The target is a DUF2922 domain-containing protein from Petrotogaceae.

Target sequence: MKRLRMKFYDPVEKKSKTISIDGVIDGLTQDDVEPVMEGLIGVLVPASSLVDEASIVETTTEEIFNLIEN

Starting nanobody, numbered sequentially along its chain: QVQLVESGGGLVQAGGSLRLSCTASGYSLDSYFMAWYRQAPGKERELVAAILSFIGTMYADSVKGRFTISRDNTKNTVSLQMDSLKPEDTAVYYCNAFVKDRSTKRSEHFWGQGTQVTVSS

Co-folded model of the target and the binder:
């Protein structure tokens, strides 16, 4: 499962805020994501906020051992 | 000019369901996202659900598992199916769209006028 992290920076509050979406598709580009982030400014994050970065986070688990199997 | 028109609000008993619809008129839209917000008396407007283009959907924690947002791009319509309604869901529900206007090439938010949802016990 892939998660999109969208990070904004508010220079007035000097704080960052991240909005995340789970279950995103593969192959997202800056042109796909940046306009969506711009639309969240003033709606989900303060109006003074700036688009900072976006990243795809994918968590995987590798089982090293499992001694009690069913 | 883009206009958003909400419908489907009304009075329903707790545990009931309603389906809200929001239709955008006036253009061919490159919509970056469409969303539902709500505002109860004395409270700030809050996000309920959003469709963020083809990227994904978001829901407020208070409605996850009960509400479903969907979009029909061929009709410029977004819908909110609200199941298992509670008195605390009582609010005016607003449709929002963030779109790029093809003629001006500017991106901007459009808001509907709101539809009242009242959930009685």
């Amino acid at each position: 499962m892939k998660r999109l992290r969208m990070k904004f920076y508010d220079p007035v509050e000097k704080k960052s805020k991240t909005i995340s979406i789970d279950g995103v598709i593969d192959g997202l580009t800056q042109d796909d994501v940046e306009p969506v982030m711009e639309g969240l400014i003033g709606v989900l994050v303060p109006a003074s906020s700036l688009v900072d970065e976006a990243s795809i986070v994918e968590t995987t688990t590798e089982e090293i051992f499992n001694l009690i199997e069913n | 000019q883009v206009q958003l028109v909400e419908s489907g609000g009304g009075l329903v008993q707790a545990g009931g369901s309603l389906r809200l619809s929001c239709t955008a008129s006036g253009y061919s839209l490159d919509s970056y996202f469409m969303a539902w917000y709500r505002q109860a008396p004395g409270k700030e407007r809050e996000l309920v659900a959003a469709i963020l283009s083809f990227i994904g959907t978001m829901y407020a924690d208070s409605v996850k598992g009960r509400f479903t947002i969907s979009r029909d791009n061929t009709k410029n319509t977004v819908s909110l199916q609200m199941d298992s309604l509670k008195p605390e869901d009582t609010a005016v529900y607003y449709c929002n769209a963030f779109v790029k206007d093809r003629s001006t090439k500017r991106s901007e938010h459009f808001w509907g006028q709101g539809t009242q949802v009242t959930v009685s016990s």

Every structure and outcome here is a computer prediction, not a lab measurement.

Problem: Is the nanobody's Y32->K, F54->N variant a stronger or weaker binder than the starting design?

Solution: Weaker, by prediction, so the start remains our working design. In CDR1, Y32 rests against the target's P35, while lysine finds no steady partner. In CDR2, F54 meets the target's I25, L28 and D32, while asparagine keeps only I25. Either change could be responsible.

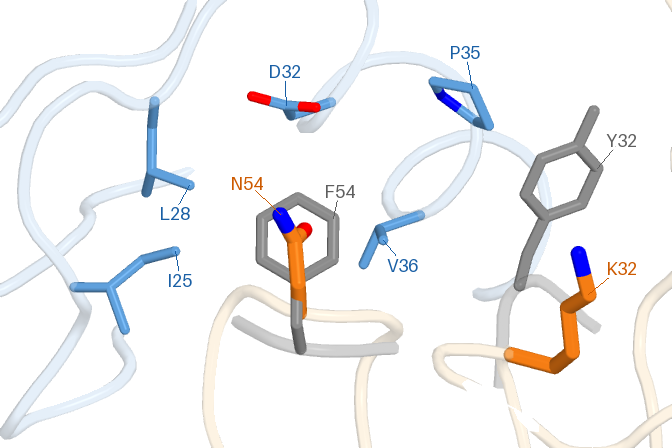
Y32->K and F54->N near target I25, L28, D32 and P35, with old side chains gray, new ones orange and target residues blue. Each close-up shows one of several predicted models, with close polar atoms joined by dashes; only those that persist from model to model count as bonds in the text.

Problem: What do L52->W and M58->Y do to binding?

Solution: They impair predicted binding and are dropped. These CDR2 residues share the target's I21, with L52 also reaching target V36 and M58 reaching target I19. The variant has no reliable pose, perhaps because the rings are too bulky here.

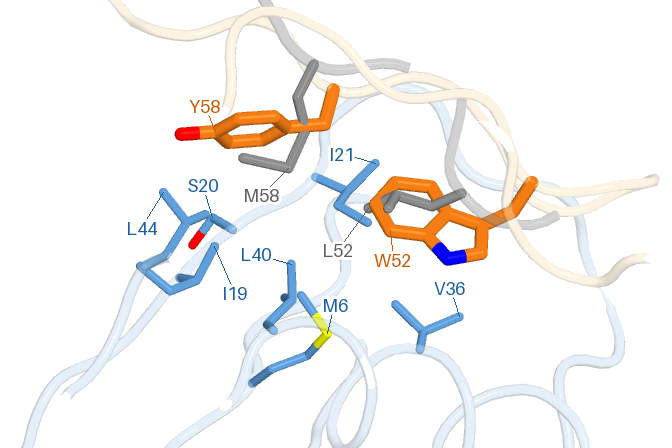
L52->W and M58->Y beside target I19, I21 and V36.

Problem: Suppose we order Y32->L with F54->N. Should it bind better or worse than the working design?

Solution: Neither; it is predicted to be about the same, and we pass on it. Leucine loses the target's P35, and asparagine only grazes its I25 and D32. This differs from the first variant only at binder position 32, suggesting that a nonpolar side chain suits that spot better than lysine.

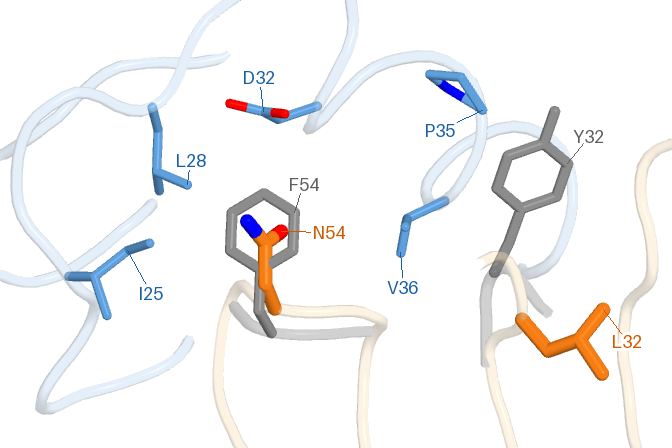
Y32->L and F54->N near target I25, D32 and P35.

Problem: Is the G56->I, F98->S variant stronger or weaker than the working design?

Solution: Weaker in the model, so neither change stays. G56 in CDR2 brushes the target's I21, and F98 in CDR3 lies against the target's helix at E38 and G39. The variant cannot be placed with confidence. Crowding at 56 or losing the ring at 98 could explain that.

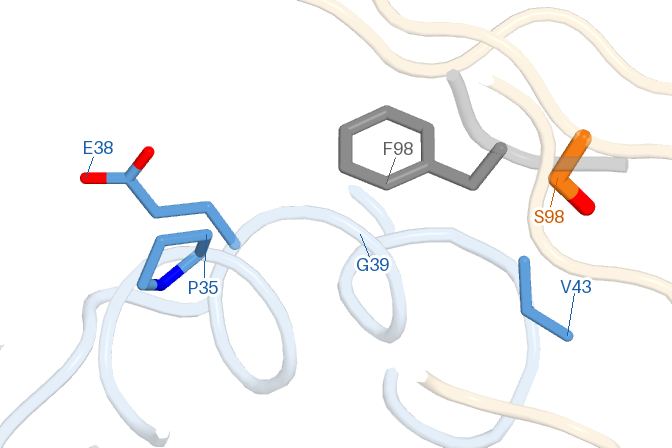
F98->S beside target E38 and G39.

Problem: How do Y32->W and F33->I affect binding?

Solution: They greatly enhance predicted binding, giving a new working design. Tryptophan keeps the target's P35 and extends to D32, while isoleucine keeps the target's G39 and L40 and adds V36. Elsewhere, binder I55 reaches target V24, and binder K100 forms a salt bridge with target E38. The CDR1 pair seems to fit the helix more fully, though neither change can claim the credit alone.

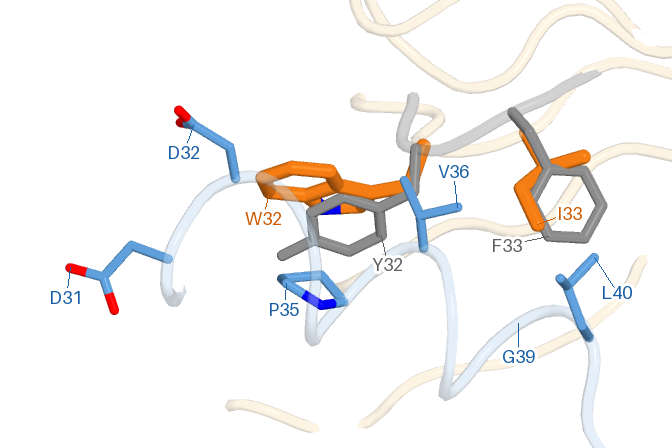
Y32->W and F33->I along target D32, P35, V36, G39 and L40.

Problem: Would F54->M with F98->K bind better or worse?

Solution: Far worse; predicted binding drops sharply, and we keep the working design. Methionine adds the target's L28 to I25 and D32, but lysine holds only the target's G39, losing E38 despite their opposite charges. Binder W32, I33 and I55 also lose target P35, L40 and V24, respectively, which suggests a wider loosening.

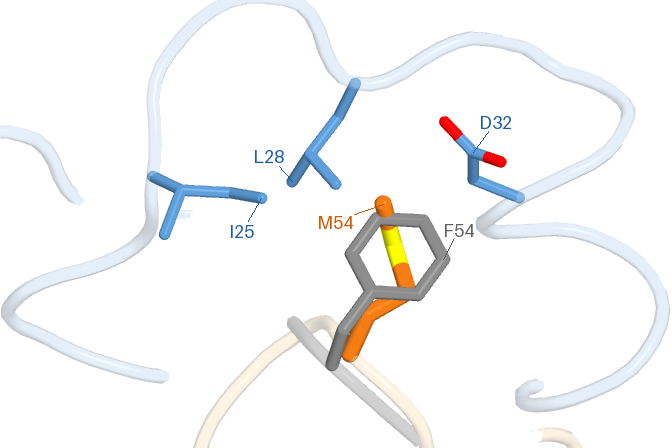
F54->M beside target I25, L28 and D32.

Problem: Does S53->R with M58->L make a stronger or weaker binder?

Solution: Stronger, as modelled, and both changes join the working design. Arginine skims the target's V36, as serine does, and also D32. Leucine holds the target's I21 but not I19. Binder I55 trades target V24 and L28 for L4 and I21, while binder F54 leaves target I25. CDR2 may sit better against the target's strands, but the contacts give no clear reason.

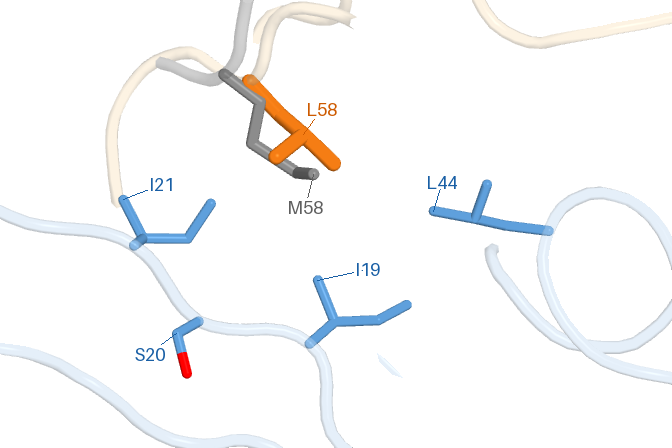
M58->L beside target I19 and I21.

Problem: What happens to binding with F54->I and L58->Q?

Solution: It is predicted to suffer badly, so both are discarded. Position 54 still touches the target's D32 and position 58 its I21, although the binder's framework W111 loses target V43. Putting a polar amide against nonpolar I21 is a plausible cost, but the branched isoleucine at 54 could also matter.

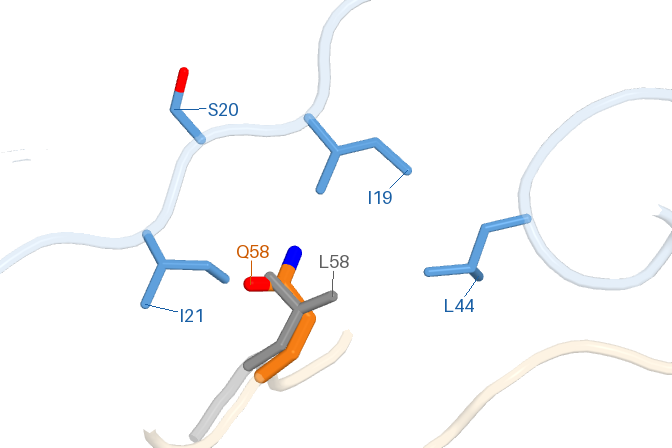
L58->Q beside target I19 and I21.

Problem: If we order S31->A with F54->L, should we expect better or worse binding?

Solution: Better; predicted binding improves, and this becomes the working design. Neither serine nor alanine at 31 has a steady partner, and leucine meets the target's D32 as phenylalanine does. Binder I55 regains target L28, but binder W32 loses target D32, and binder K100 and S107 lose their polar links to target E38. These contacts do not readily explain the gain.

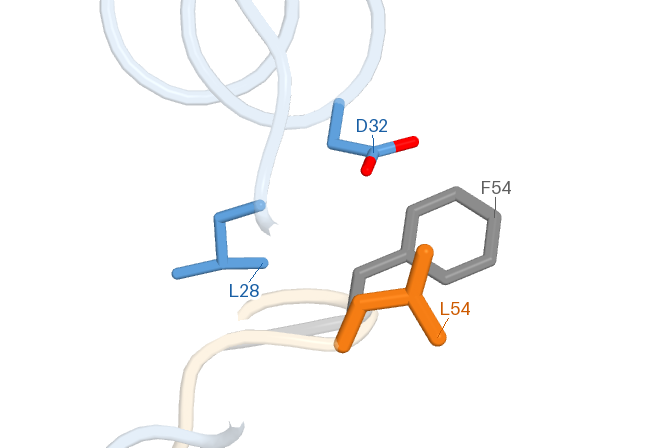
F54->L beside target L28 and D32.

Problem: Is the F98->Y, R106->D variant stronger or weaker?

Solution: Neither; it is computed to be on par with the working design, which stays. Tyrosine covers the target's E38 and G39 like phenylalanine, and position 106 has no steady contact with either charge. Binder W32 regains target D32 and the binder's K100 salt bridge returns, with no evident benefit.

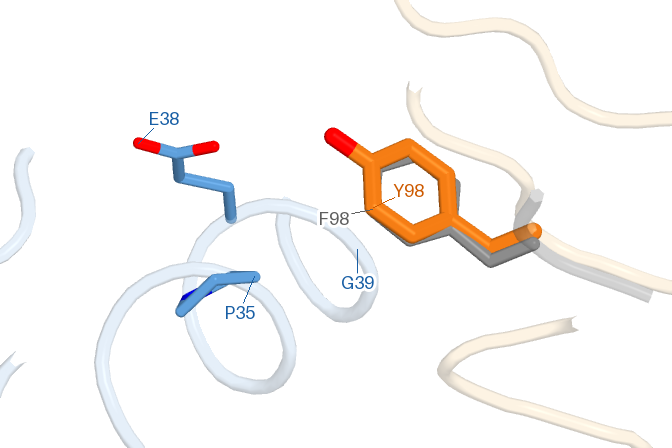
F98->Y beside target P35, E38 and G39.

Problem: What does F98->Y do to binding when paired with S28->T?

Solution: It leaves predicted binding essentially unchanged, and the pair is not kept. Binder position 28 makes no lasting contact before or after, and the ring at 98 again lies on the target's E38 and G39. The extra hydroxyl appears to be tolerated.

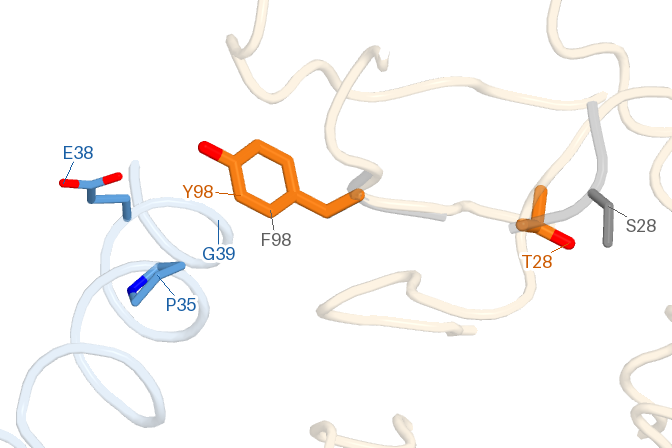
F98->Y and S28->T, shown with target P35, E38 and G39.

Problem: Would W32->P with S103->V bind better or worse?

Solution: Neither; the prediction is about the same, so the working design stands. Proline touches the target's P35 and V36 just as tryptophan does, so a large ring seems optional here. Position 103 has no steady partner either way. Binder H109 loses target G39, including a backbone hydrogen bond, and binder L58 loses target I19. Possibly in compensation, binder L47 gains target V43 and binder K100 pairs with target E38.

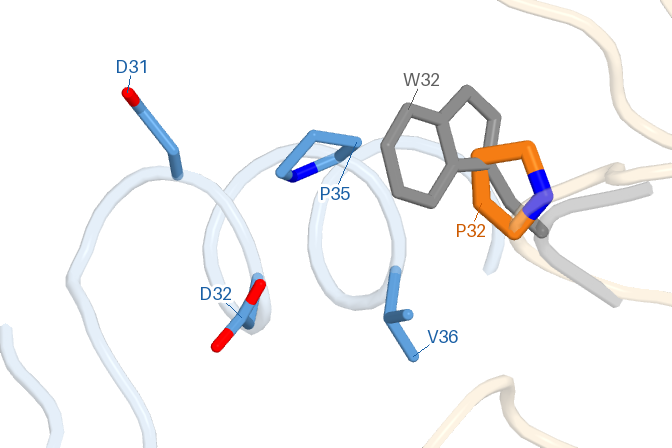
W32->P beside target D32, P35 and V36.

Problem: Is the I55->H, F98->H variant a stronger or weaker binder?

Solution: Far weaker, by prediction, and neither change is kept. In the working design, I55 in CDR2 nestles among the target's L4, I21, L28, V33 and V36, while F98 covers the target's E38 and G39. With the histidines, the model settles on no dependable arrangement. Burying a polar ring in the greasy pocket around position 55 is a likely cost, though the change at 98 may contribute.

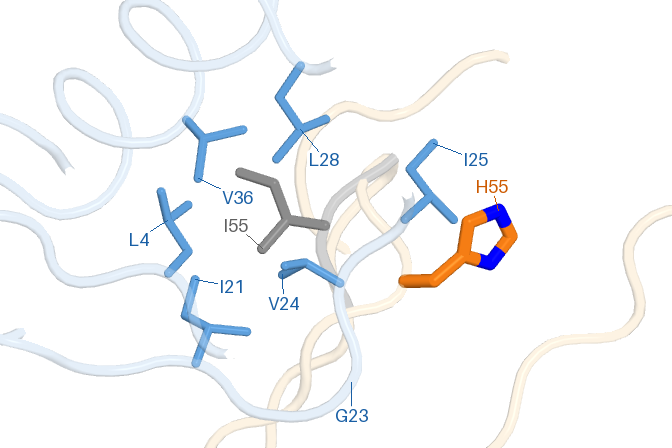
I55->H among target L4, I21, L28 and V36.

Problem: What do R53->K and H109->L do to binding?

Solution: They impair predicted binding and are set aside. Lysine, like arginine, only grazes the target's V36. In CDR3, leucine keeps the target's V43 but gives up histidine's packing and backbone hydrogen bond at target G39. That loss may matter, although the W32->P, S103->V variant absorbs it. Renewed contacts with target D32 and E38 do not rescue the pair.

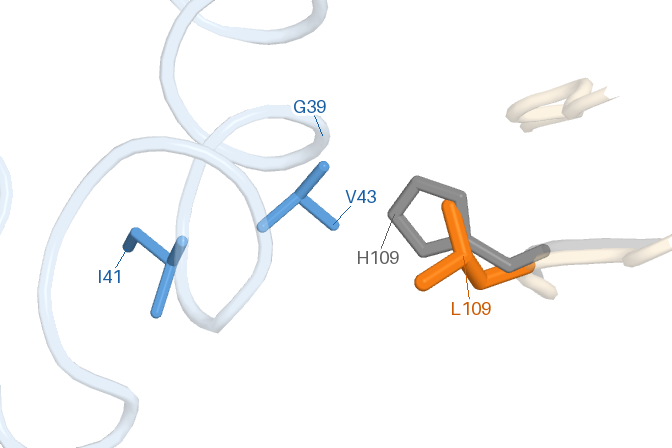
H109->L beside target G39 and V43.

Problem: Say we order L52->V with L54->K. Does it bind better or worse than the working design?

Solution: Far worse; modelled binding falls steeply, so both leucines stay. Valine still reaches the target's I21 and V36, and lysine turns plain packing against target D32 into a salt bridge. Binder W32 trades target V36 for D32. The contacts alone do not explain so large a drop. The shorter valine may fill its space less well, or stripping water from lysine's charge may cost more than the salt bridge repays.

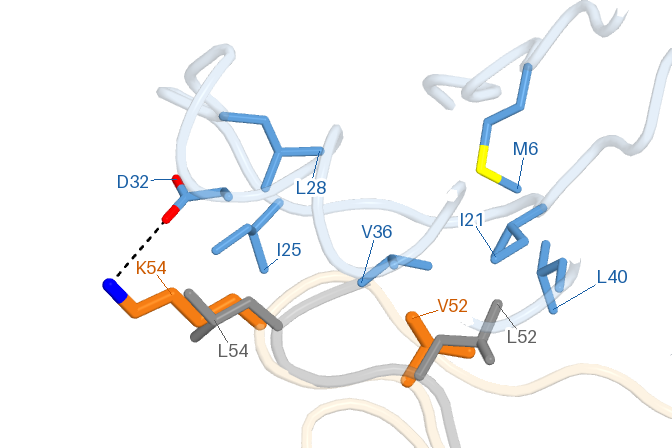
L52->V and L54->K near target I21, D32 and V36.

Problem: Does I55->F with G56->S make a stronger or weaker binder?

Solution: Much weaker, as computed, and we drop the pair. Isoleucine touches the target's L4, I21, L28, V33 and V36, whereas phenylalanine holds on to none of them, suggesting that the pocket needs the right shape as well as a nonpolar occupant. Serine brushes target I21, as glycine does, and also V24. Binder L58 loses target I19, and gains along the helix by binder W32 and K100 do not make up the difference.

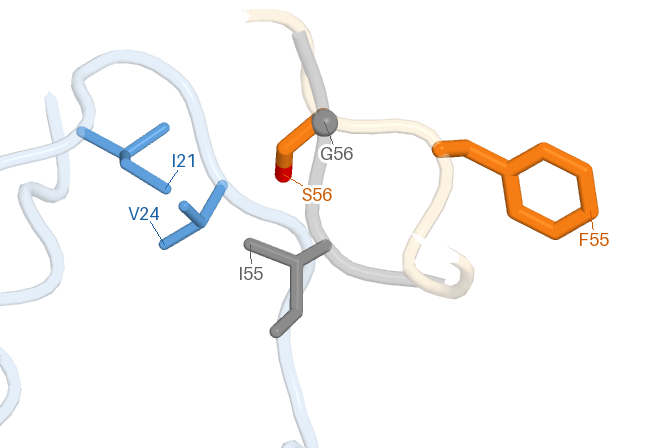
I55->F and G56->S near target I21 and V24, with the old binder laid onto the new pose.

Problem: How do G56->L and L58->I affect binding?

Solution: They severely impair predicted binding, so the working design is unchanged. G56 ordinarily just skims the target's I21, and L58 rests on the target's I19 and I21, but this variant has no trustworthy placement. Every variant that replaces G56 fares worse, hinting that CDR2 needs glycine's small size or flexibility there, though each also carries another change.

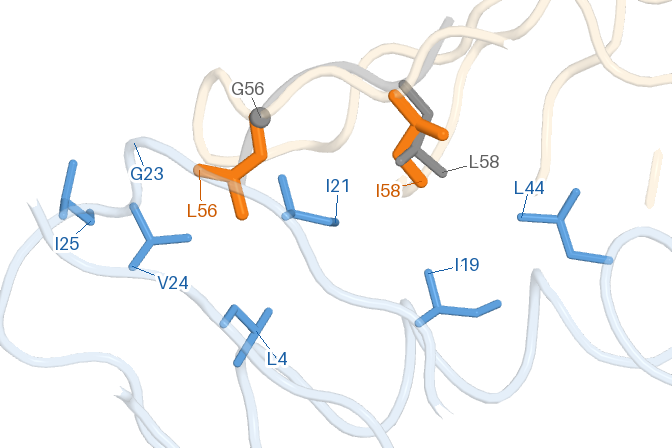
G56->L and L58->I near target I19, I21 and V24.

The best design overall carries S31->A, Y32->W, F33->I, S53->R, F54->L and M58->L. It is predicted to bind far better than the start, with a confidently modelled interface.

Final sequence: QVQLVESGGGLVQAGGSLRLSCTASGYSLDAWIMAWYRQAPGKERELVAAILRLIGTLYADSVKGRFTISRDNTKNTVSLQMDSLKPEDTAVYYCNAFVKDRSTKRSEHFWGQGTQVTVSS

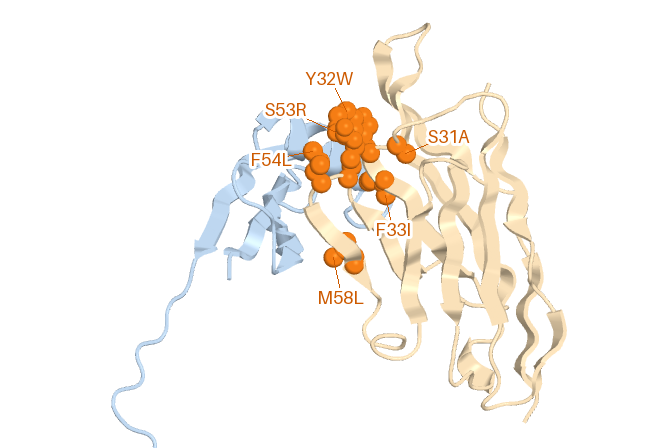
The whole final complex, with the target pale blue, the binder pale orange and the side chains that differ from the start as orange spheres.

For this target, the predictions favor a closely fitting, mostly nonpolar binding surface. In CDR2, that means isoleucine at 55 for the pocket between the target's strands and helix, leucine at 52 and 58 around target I21, leucine at 54 beside target D32, and glycine at 56. In CDR1, they favor isoleucine at 33 against target V36, G39 and L40, with a nonpolar residue such as tryptophan or proline at 32 over target P35. In CDR3, phenylalanine or tyrosine at 98 suits target E38 and G39, and histidine at 109 can hydrogen bond to the backbone of G39. The binder's framework Y37, L47 and W111 complete the surface against target V43 and L44.

The predictions disfavor variants with large rings at binder positions 52, 55 or 58, any of the tested replacements for G56, lysine at 32, 54 or 98, glutamine at 58, or serine or histidine at 98. Because the changes come in pairs, most of these preferences are inferences. Extra salt bridges to target D32 or E38 bring no dependable predicted gain, so the nonpolar fit appears to be the first thing to protect.